# Fitting an antibody Fv to the endoribonuclease YoeB

This site on the bacterial endoribonuclease YoeB poses a mixed chemical problem: a loop of consecutive glutamates lies beside hydrophobic side chains and positively charged lysines. A binder must cover these surfaces while compensating any charge it takes out of water. All structures and binding effects here are computed predictions, not measurements.

Target sequence: MGFRLVFSKQALKDARKLEQASLDRKAKKLLKILSENPFQNPPPYETLVGDLTGKYSRRINIHHRLVYKVLEEESTVIVFRMWTHYE

Starting Fv: VH: QVQLVQSGAEVKKPGSSVKVSCKASGYTFNYGPISWVRQAPGQGLEYLGYINPGLGDTNYNDKFKGRVTITADKSTSTAYMELSSLRSEDTAVYYCARTFVTPSGESKNVWGQGTMVTVSS VL: DVVMTQSPLSLPVTLGQPASISCRSSQSLQLLGNLNLNYWFQQRPGQSPRRLIYKASNRDSGVPDRFSGSGSGTDFTLKISRVEAEDVGVYYCMQLVEPPRTFGQGTKLEIK

Folding the sequences together gives this model.
Amino acid sequence: MGFRLVFSKQALKDARKLEQASLDRKAKKLLKILSENPFQNPPPYETLVGDLTGKYSRRINIHHRLVYKVLEEESTVIVFRMWTHYE
Amino acid sequence: QVQLVQSGAEVKKPGSSVKVSCKASGYTFNYGPISWVRQAPGQGLEYLGYINPGLGDTNYNDKFKGRVTITADKSTSTAYMELSSLRSEDTAVYYCARTFVTPSGESKNVWGQGTMVTVSS
Amino acid sequence: DVVMTQSPLSLPVTLGQPASISCRSSQSLQLLGNLNLNYWFQQRPGQSPRRLIYKASNRDSGVPDRFSGSGSGTDFTLKISRVEAEDVGVYYCMQLVEPPRTFGQGTKLEIK
């Protein structure tokens, strides 16, 4: 059994941006990992802190991160962002 | 039919440890977390932590200051909760509970019968 | 920790009448537009808890349709449309939005 992926409205917009820019291959690979085992390492993930406590981040590329929350009791991963530009 | 069957009641002295077992049957042991919750006499429910046998991860309520250890044995489909450095306020019924999602997407929640742990000198 | 506050804590009800239990959380349980991580449990005298409602409004299998859950954000309600003798017990709300999982104080439902 695996995890159901649920996407925020913003995450769906992010996914389209990645696809339109032909940057979506790594994101699709990471989403498959999340659906099977959201805690798989490698590839590595970060546990977020502060206002994002309870969320995780995985690197899609040098500019973008996949930000998500794992609801183990519901076998659900909530994807919040995947076009999170940061310096 | 999914069932969770717990070990029998225990009487312990302060400072000792207790290990309660929770045997799962009826659905694959690897599907979803097994949680531990306790209830002191006349009191409400208090969460201790969980283990997800399929993923191998655990999560603990920090309130217990590392006194709780939760483990699982896949070969016997049994989860364990060990509480160390027992105090009289640890006297409670200890429950295991399981939540999992069926292939059709339905969420299921099952509880063990409870294990009374009494801590007295 | 997220504090879950139930009201009332004691609920005497006449058989066949409706009952309503309120639960308020110290922070929002809402993720995405309609996902609310609020849960309701029933504990009959001498028994283990039993989940009635998951994700605010979904009834567990085998739970009579006289039970319903509603609410969003910080305010949630469990309703029993017609109380039966078997409904006697303590009802707990719970949240899964922020670890650790926390429960309300419980509402004791009694037949008067």

HC and LC mark the binder's heavy and light chains, each numbered sequentially rather than by an antibody scheme. Unmarked residues belong to YoeB. The parent sequence is the best design so far.

## 1. HC Asn52Asp and HC Val101Asn

HC Asn52 hydrogen-bonds to Glu72, and HC Val101 rests against Glu74 and Ser75. With aspartate and asparagine there, would you call the result a stronger or weaker binder?

Far weaker, by prediction. The variant has no reliably modelled pose. An acid facing Glu72 could be repelled, but neither mutation is tested alone.

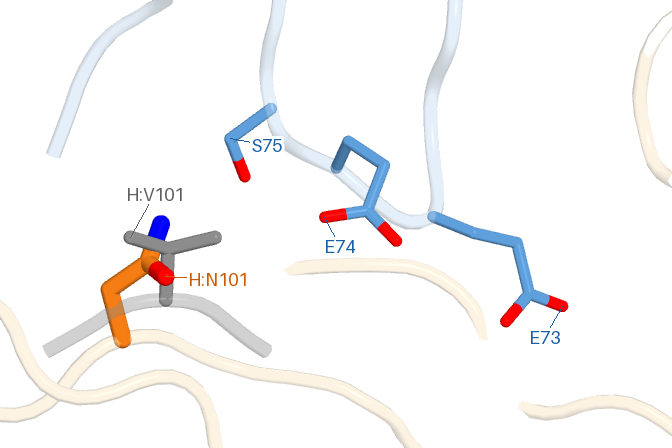
HC Val101Asn laid onto the parent's pose near Glu73, Glu74 and Ser75, with the old side chain gray, the new orange and target residues blue. Here and below, any dashes link polar atoms that lie close in one sampled model; a bond that most other predictions lack is treated as absent in the text.

## 2. HC Pro103Lys

HC Pro103 touches Met1. Could you tell me whether lysine here improves affinity?

No, predicted affinity is steady. The lysine finds no lasting partner, suggesting that the proline's contact contributes little.

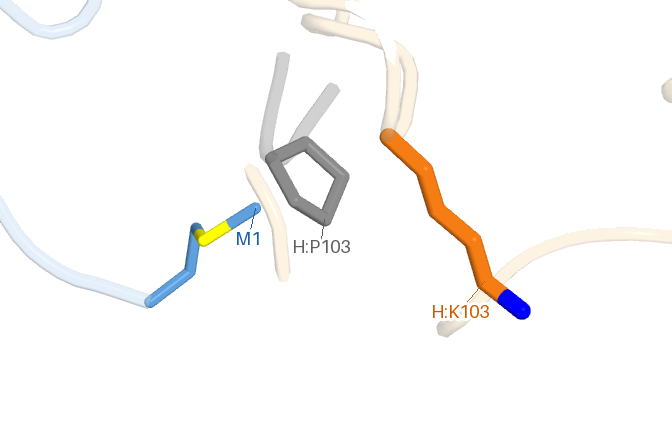
HC Pro103Lys beside Met1.

## 3. HC Thr99Arg and HC Pro103Val

HC Thr99 lies against Glu73, and HC Pro103 against Met1. Do arginine and valine improve binding, or are they a liability?

Neither; the pair is predicted to be neutral. The arginine hydrogen-bonds to Ser75 and the Glu73 backbone and touches Glu74, while the valine makes no consistent contact. Burying arginine without a salt bridge may cost what those bonds gain.

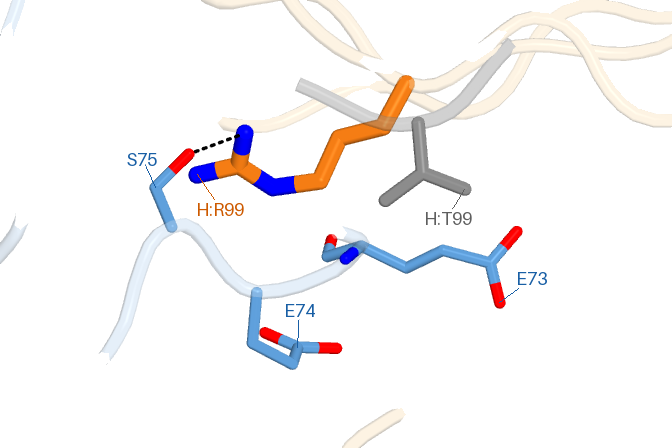
HC Thr99Arg with Glu73, Glu74 and Ser75.

## 4. HC Pro103Ile and LC Tyr39Asn

HC Pro103 meets Met1, while LC Tyr39 leans on Glu74 and hydrogen-bonds to it. Would this variant lose grip on the target?

Yes, its grip is expected to loosen. Its pose is uncertain. Asparagine may be too short to reach Glu74, though a cost from the isoleucine cannot be excluded.

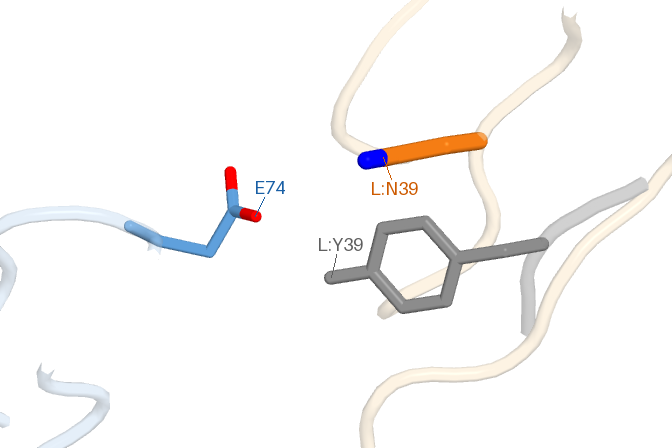
LC Tyr39Asn beside Glu74.

## 5. LC Lys55Asn

LC Lys55 touches Glu74 but sits near the like charge of Arg4. What would you anticipate from asparagine?

A predicted decline. There is no dependable pose to explain it, but a long, positive side chain near Glu74 may be worth the repulsion from Arg4.

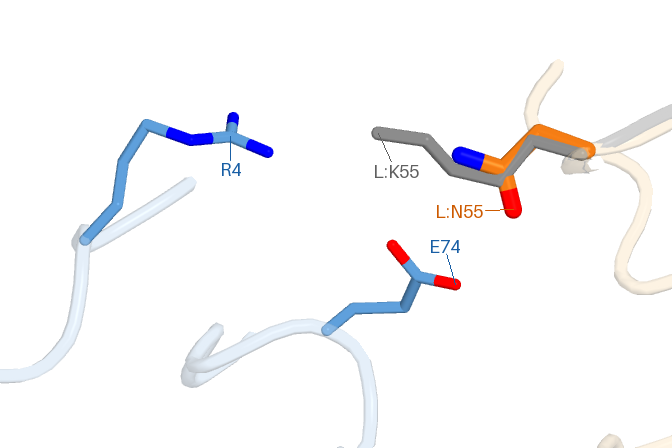
LC Lys55Asn laid onto the parent's pose, with Arg4 and Glu74.

## 6. HC Asp57Arg

HC Asp57, in CDR-H2, holds its negative charge close to Glu72. Is the arginine version a better binder than the parent sequence?

Yes, it is predicted to be better, and it becomes the parent sequence. Arginine forms a salt bridge with Glu72 and lies against Phe39, while HC Asn52 gains packing with Glu72. Turning repulsion into attraction probably explains much of the gain.

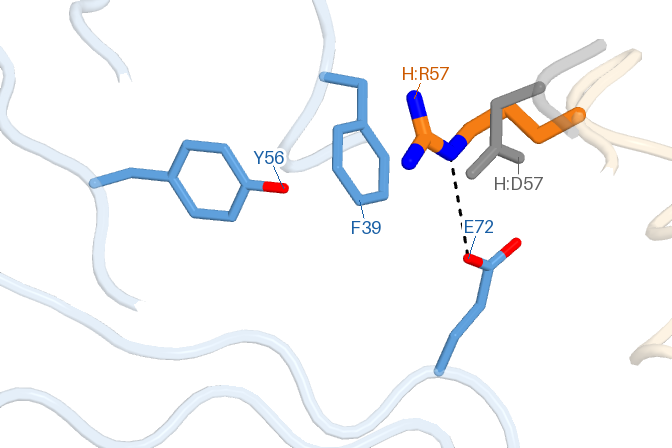
HC Asp57Arg with Phe39, Tyr56 and Glu72.

## 7. HC Ser35Lys and HC Arg57Phe

HC Ser35 hydrogen-bonds to Glu73, and HC Arg57 engages Glu72 and Phe39. Would lysine and phenylalanine make a stronger or weaker binder?

Weaker, as modelled. The lysine forms a salt bridge with Glu73, and the phenylalanine keeps the Phe39 contact, but the bridge to Glu72 disappears, along with some packing elsewhere. The new ion pair apparently cannot cover these losses.

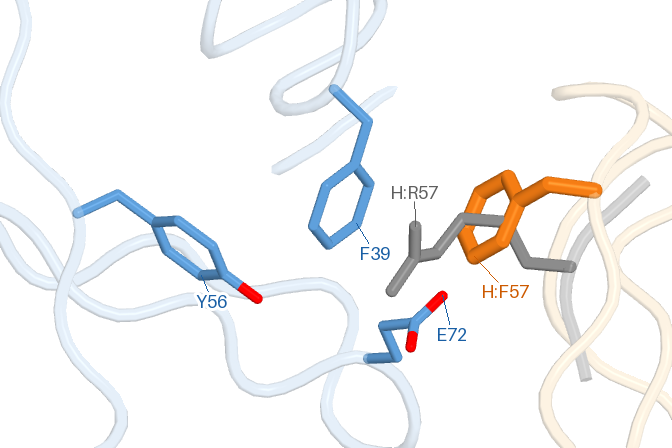
HC Arg57Phe with Phe39, Tyr56 and Glu72.

## 8. LC Leu31Asp and LC Val97Glu

LC Leu31 covers the strand residues Lys69, Leu71 and Ile78, and the LC Val97 backbone hydrogen-bonds to Lys69. Do acids at both positions improve affinity?

No, computed affinity drops. Both form salt bridges with Lys69, and the backbone bond survives. The aspartate, however, leaves Leu71 and sits against Ile78 and Phe80, hydrophobic neighbours that probably suit a charge poorly.

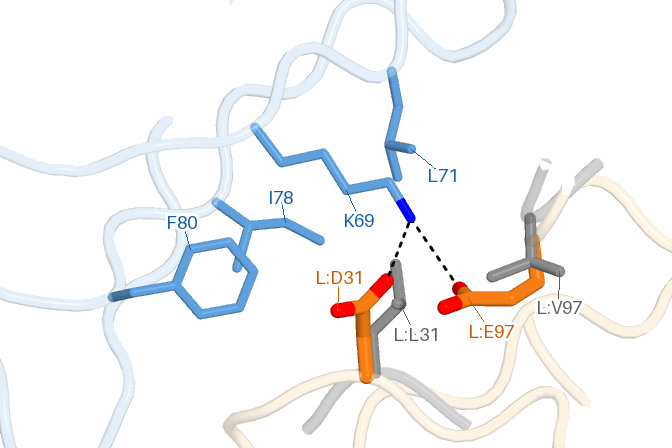
LC Leu31Asp and LC Val97Glu with Lys69, Leu71, Ile78 and Phe80.

## 9. LC Leu32Thr

LC Leu32, in CDR-L1, rests on Ser8 and Ile78. Is threonine a help or a liability?

Neither, according to the prediction. Threonine only grazes those residues, and LC Lys55 slips away from Glu74, so this packing seems dispensable.

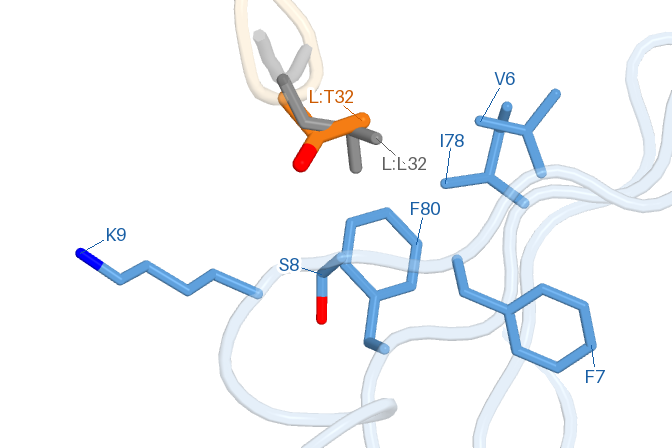
LC Leu32Thr with Val6, Ser8, Ile78 and Phe80.

## 10. HC Tyr31Ala and LC Gly33Glu

HC Tyr31 contacts Met1, while LC Gly33 has no regular partner. Would alanine and glutamate loosen the binder's grip?

No, its predicted grip tightens, and both mutations carry forward. The glutamate forms a salt bridge with Lys9 on a target helix, and the alanine just brushes Ser75. HC Tyr47 gains a hydrogen bond to Glu73, although some packing against Glu73 and Glu74 goes. The new charge pair is a plausible contributor, but its effect cannot be separated from removing the tyrosine.

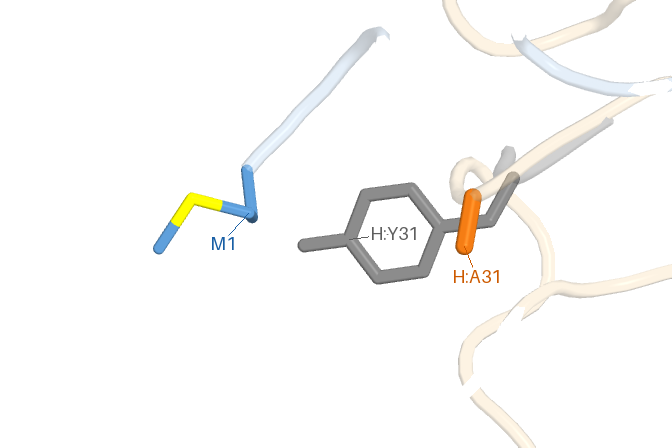
HC Tyr31Ala beside Met1.

## 11. HC Ala31Val and LC Arg101Lys

HC Ala31 hardly reaches Ser75, and LC Arg101 forms a salt bridge with Glu73. What would you expect from valine and lysine?

Essentially no change in predicted binding. Valine reaches Met1 and lysine preserves the bridge, while Glu73 regains HC Pro33 and loses HC Tyr47. Either positive side chain seems able to serve Glu73.

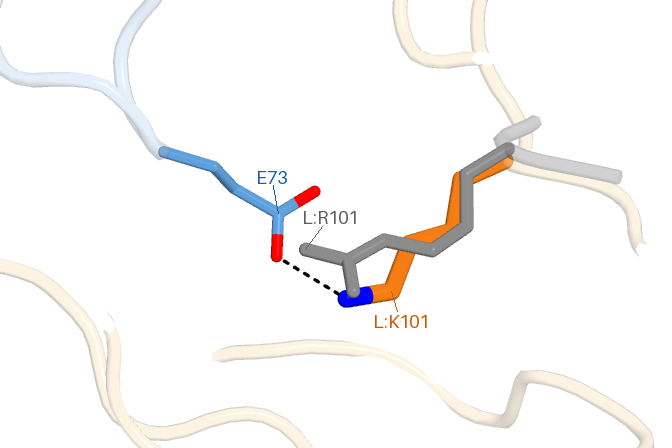
LC Arg101Lys beside Glu73.

## 12. HC Ser35Leu and HC Leu55Gln

HC Ser35 hydrogen-bonds to Glu73, and HC Leu55 nestles among Phe3, Asn37 and Phe39. Does this variant bind better than the parent sequence?

No, it is predicted to be far poorer. The new leucine touches Glu73 but cannot replace the hydrogen bond, and glutamine merely skims Asn37. The hydrogen bonds from LC Tyr39 and LC Val97 also vanish. Lost hydrophobic cover and unsatisfied charges may both contribute.

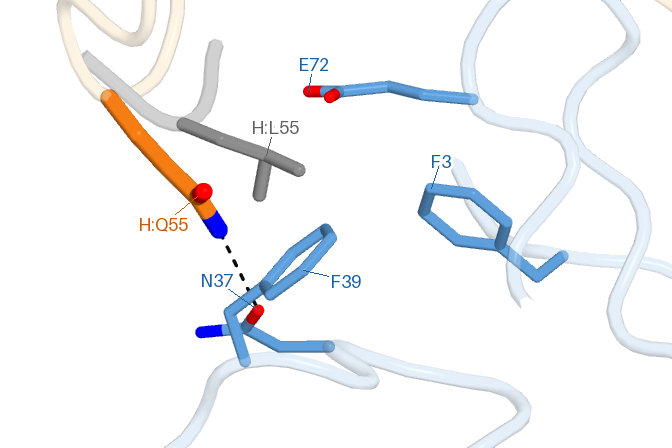
HC Leu55Gln with Phe3, Asn37, Phe39 and Glu72.

## 13. HC Pro33Val and LC Leu37Met

HC Pro33 sits against Glu72, and LC Leu37 against Leu71. With valine and methionine, would you call the binder stronger or weaker?

Stronger, by prediction, and this becomes the parent sequence. Valine spans Glu72 and Glu73, while methionine stays on Leu71. A closer fit is possible, but the contacts do not clearly explain the gain: HC Ser35 and HC Tyr47 lose their bonds to Glu73, and HC Leu55 leaves Phe39.

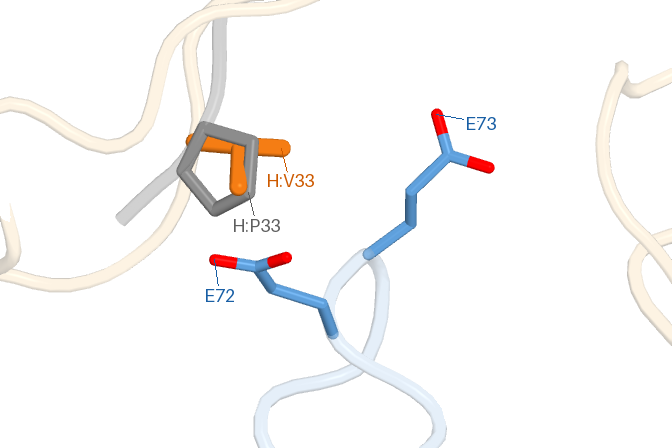
HC Pro33Val with Glu72 and Glu73.

## 14. HC Val33Tyr and HC Leu55His

HC Val33 contacts Glu72 and Glu73, and HC Leu55 contacts Phe3 and Asn37. Could you say whether tyrosine and histidine improve affinity?

No, predicted affinity falls sharply. Tyrosine hydrogen-bonds to the Glu73 backbone, but neither it nor HC Asn52 packs against Glu72. Histidine only grazes Met1, Phe3, Glu36 and Asn37. The rings may fit poorly where aliphatic side chains sit snugly.

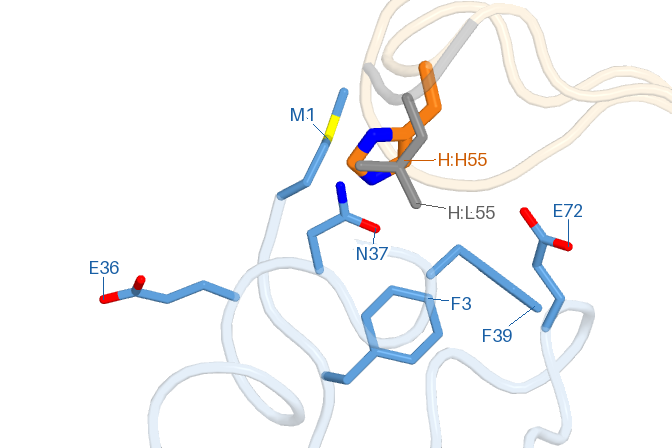
HC Leu55His with Met1, Phe3, Glu36, Asn37 and Phe39.

## 15. LC Leu32Tyr

LC Leu32 now touches Ser8, Ile78 and Phe80. Does tyrosine improve binding, or is it a liability?

It is a predicted liability. Tyrosine keeps Ser8 and Ile78 but trades Phe80 for Val6, while HC Tyr47 and LC Glu33 gain hydrogen bonds. These contacts leave the decline unexplained, though the earlier tolerance of threonine suggests excess bulk.

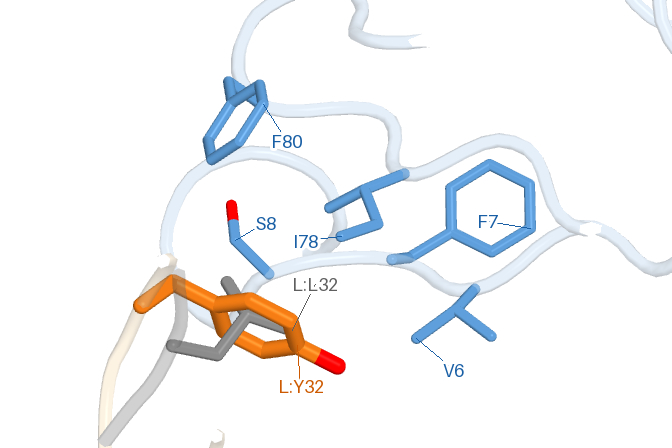
LC Leu32Tyr with Val6, Ser8, Ile78 and Phe80.

## What does YoeB want from a binder?

Variant 13 is the best overall and is predicted to bind far better than the start. It carries HC Tyr31Ala, HC Pro33Val, HC Asp57Arg, LC Gly33Glu and LC Leu37Met, and its interface is modelled with confidence.

Final Fv: VH: QVQLVQSGAEVKKPGSSVKVSCKASGYTFNAGVISWVRQAPGQGLEYLGYINPGLGRTNYNDKFKGRVTITADKSTSTAYMELSSLRSEDTAVYYCARTFVTPSGESKNVWGQGTMVTVSS VL: DVVMTQSPLSLPVTLGQPASISCRSSQSLQLLENLNMNYWFQQRPGQSPRRLIYKASNRDSGVPDRFSGSGSGTDFTLKISRVEAEDVGVYYCMQLVEPPRTFGQGTKLEIK

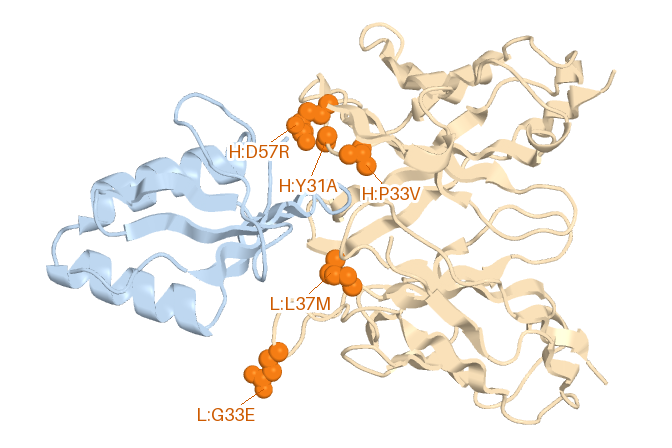
The final complex, with YoeB pale blue, the binder pale orange and side chains that differ from the start as orange spheres.

The predictions favor positive charges and hydrogen-bond donors around the acidic loop: HC Arg57, HC Tyr50 and HC Asn52 for Glu72, arginine or lysine at LC 101 for Glu73, and LC Tyr39 for Glu74. They also favor keeping LC Lys55. The target's Lys9 and Lys69 are met by acids, LC Glu33 and LC Glu98.

For packing, they favor moderately sized hydrophobic side chains: HC Val33 against the loop, HC Leu55 by Phe3, and LC Leu31, LC Leu35 and LC Met37 over Leu71 and Ile78. LC 32 accepts leucine or threonine, and HC 103 appears permissive.

They disfavor an acid facing Glu72 and tyrosine at LC 32. Less certainly, because those mutations come in pairs, they also disfavor polar replacements for HC Leu55 or LC Leu31, even when the variant gains a hydrogen bond or salt bridge.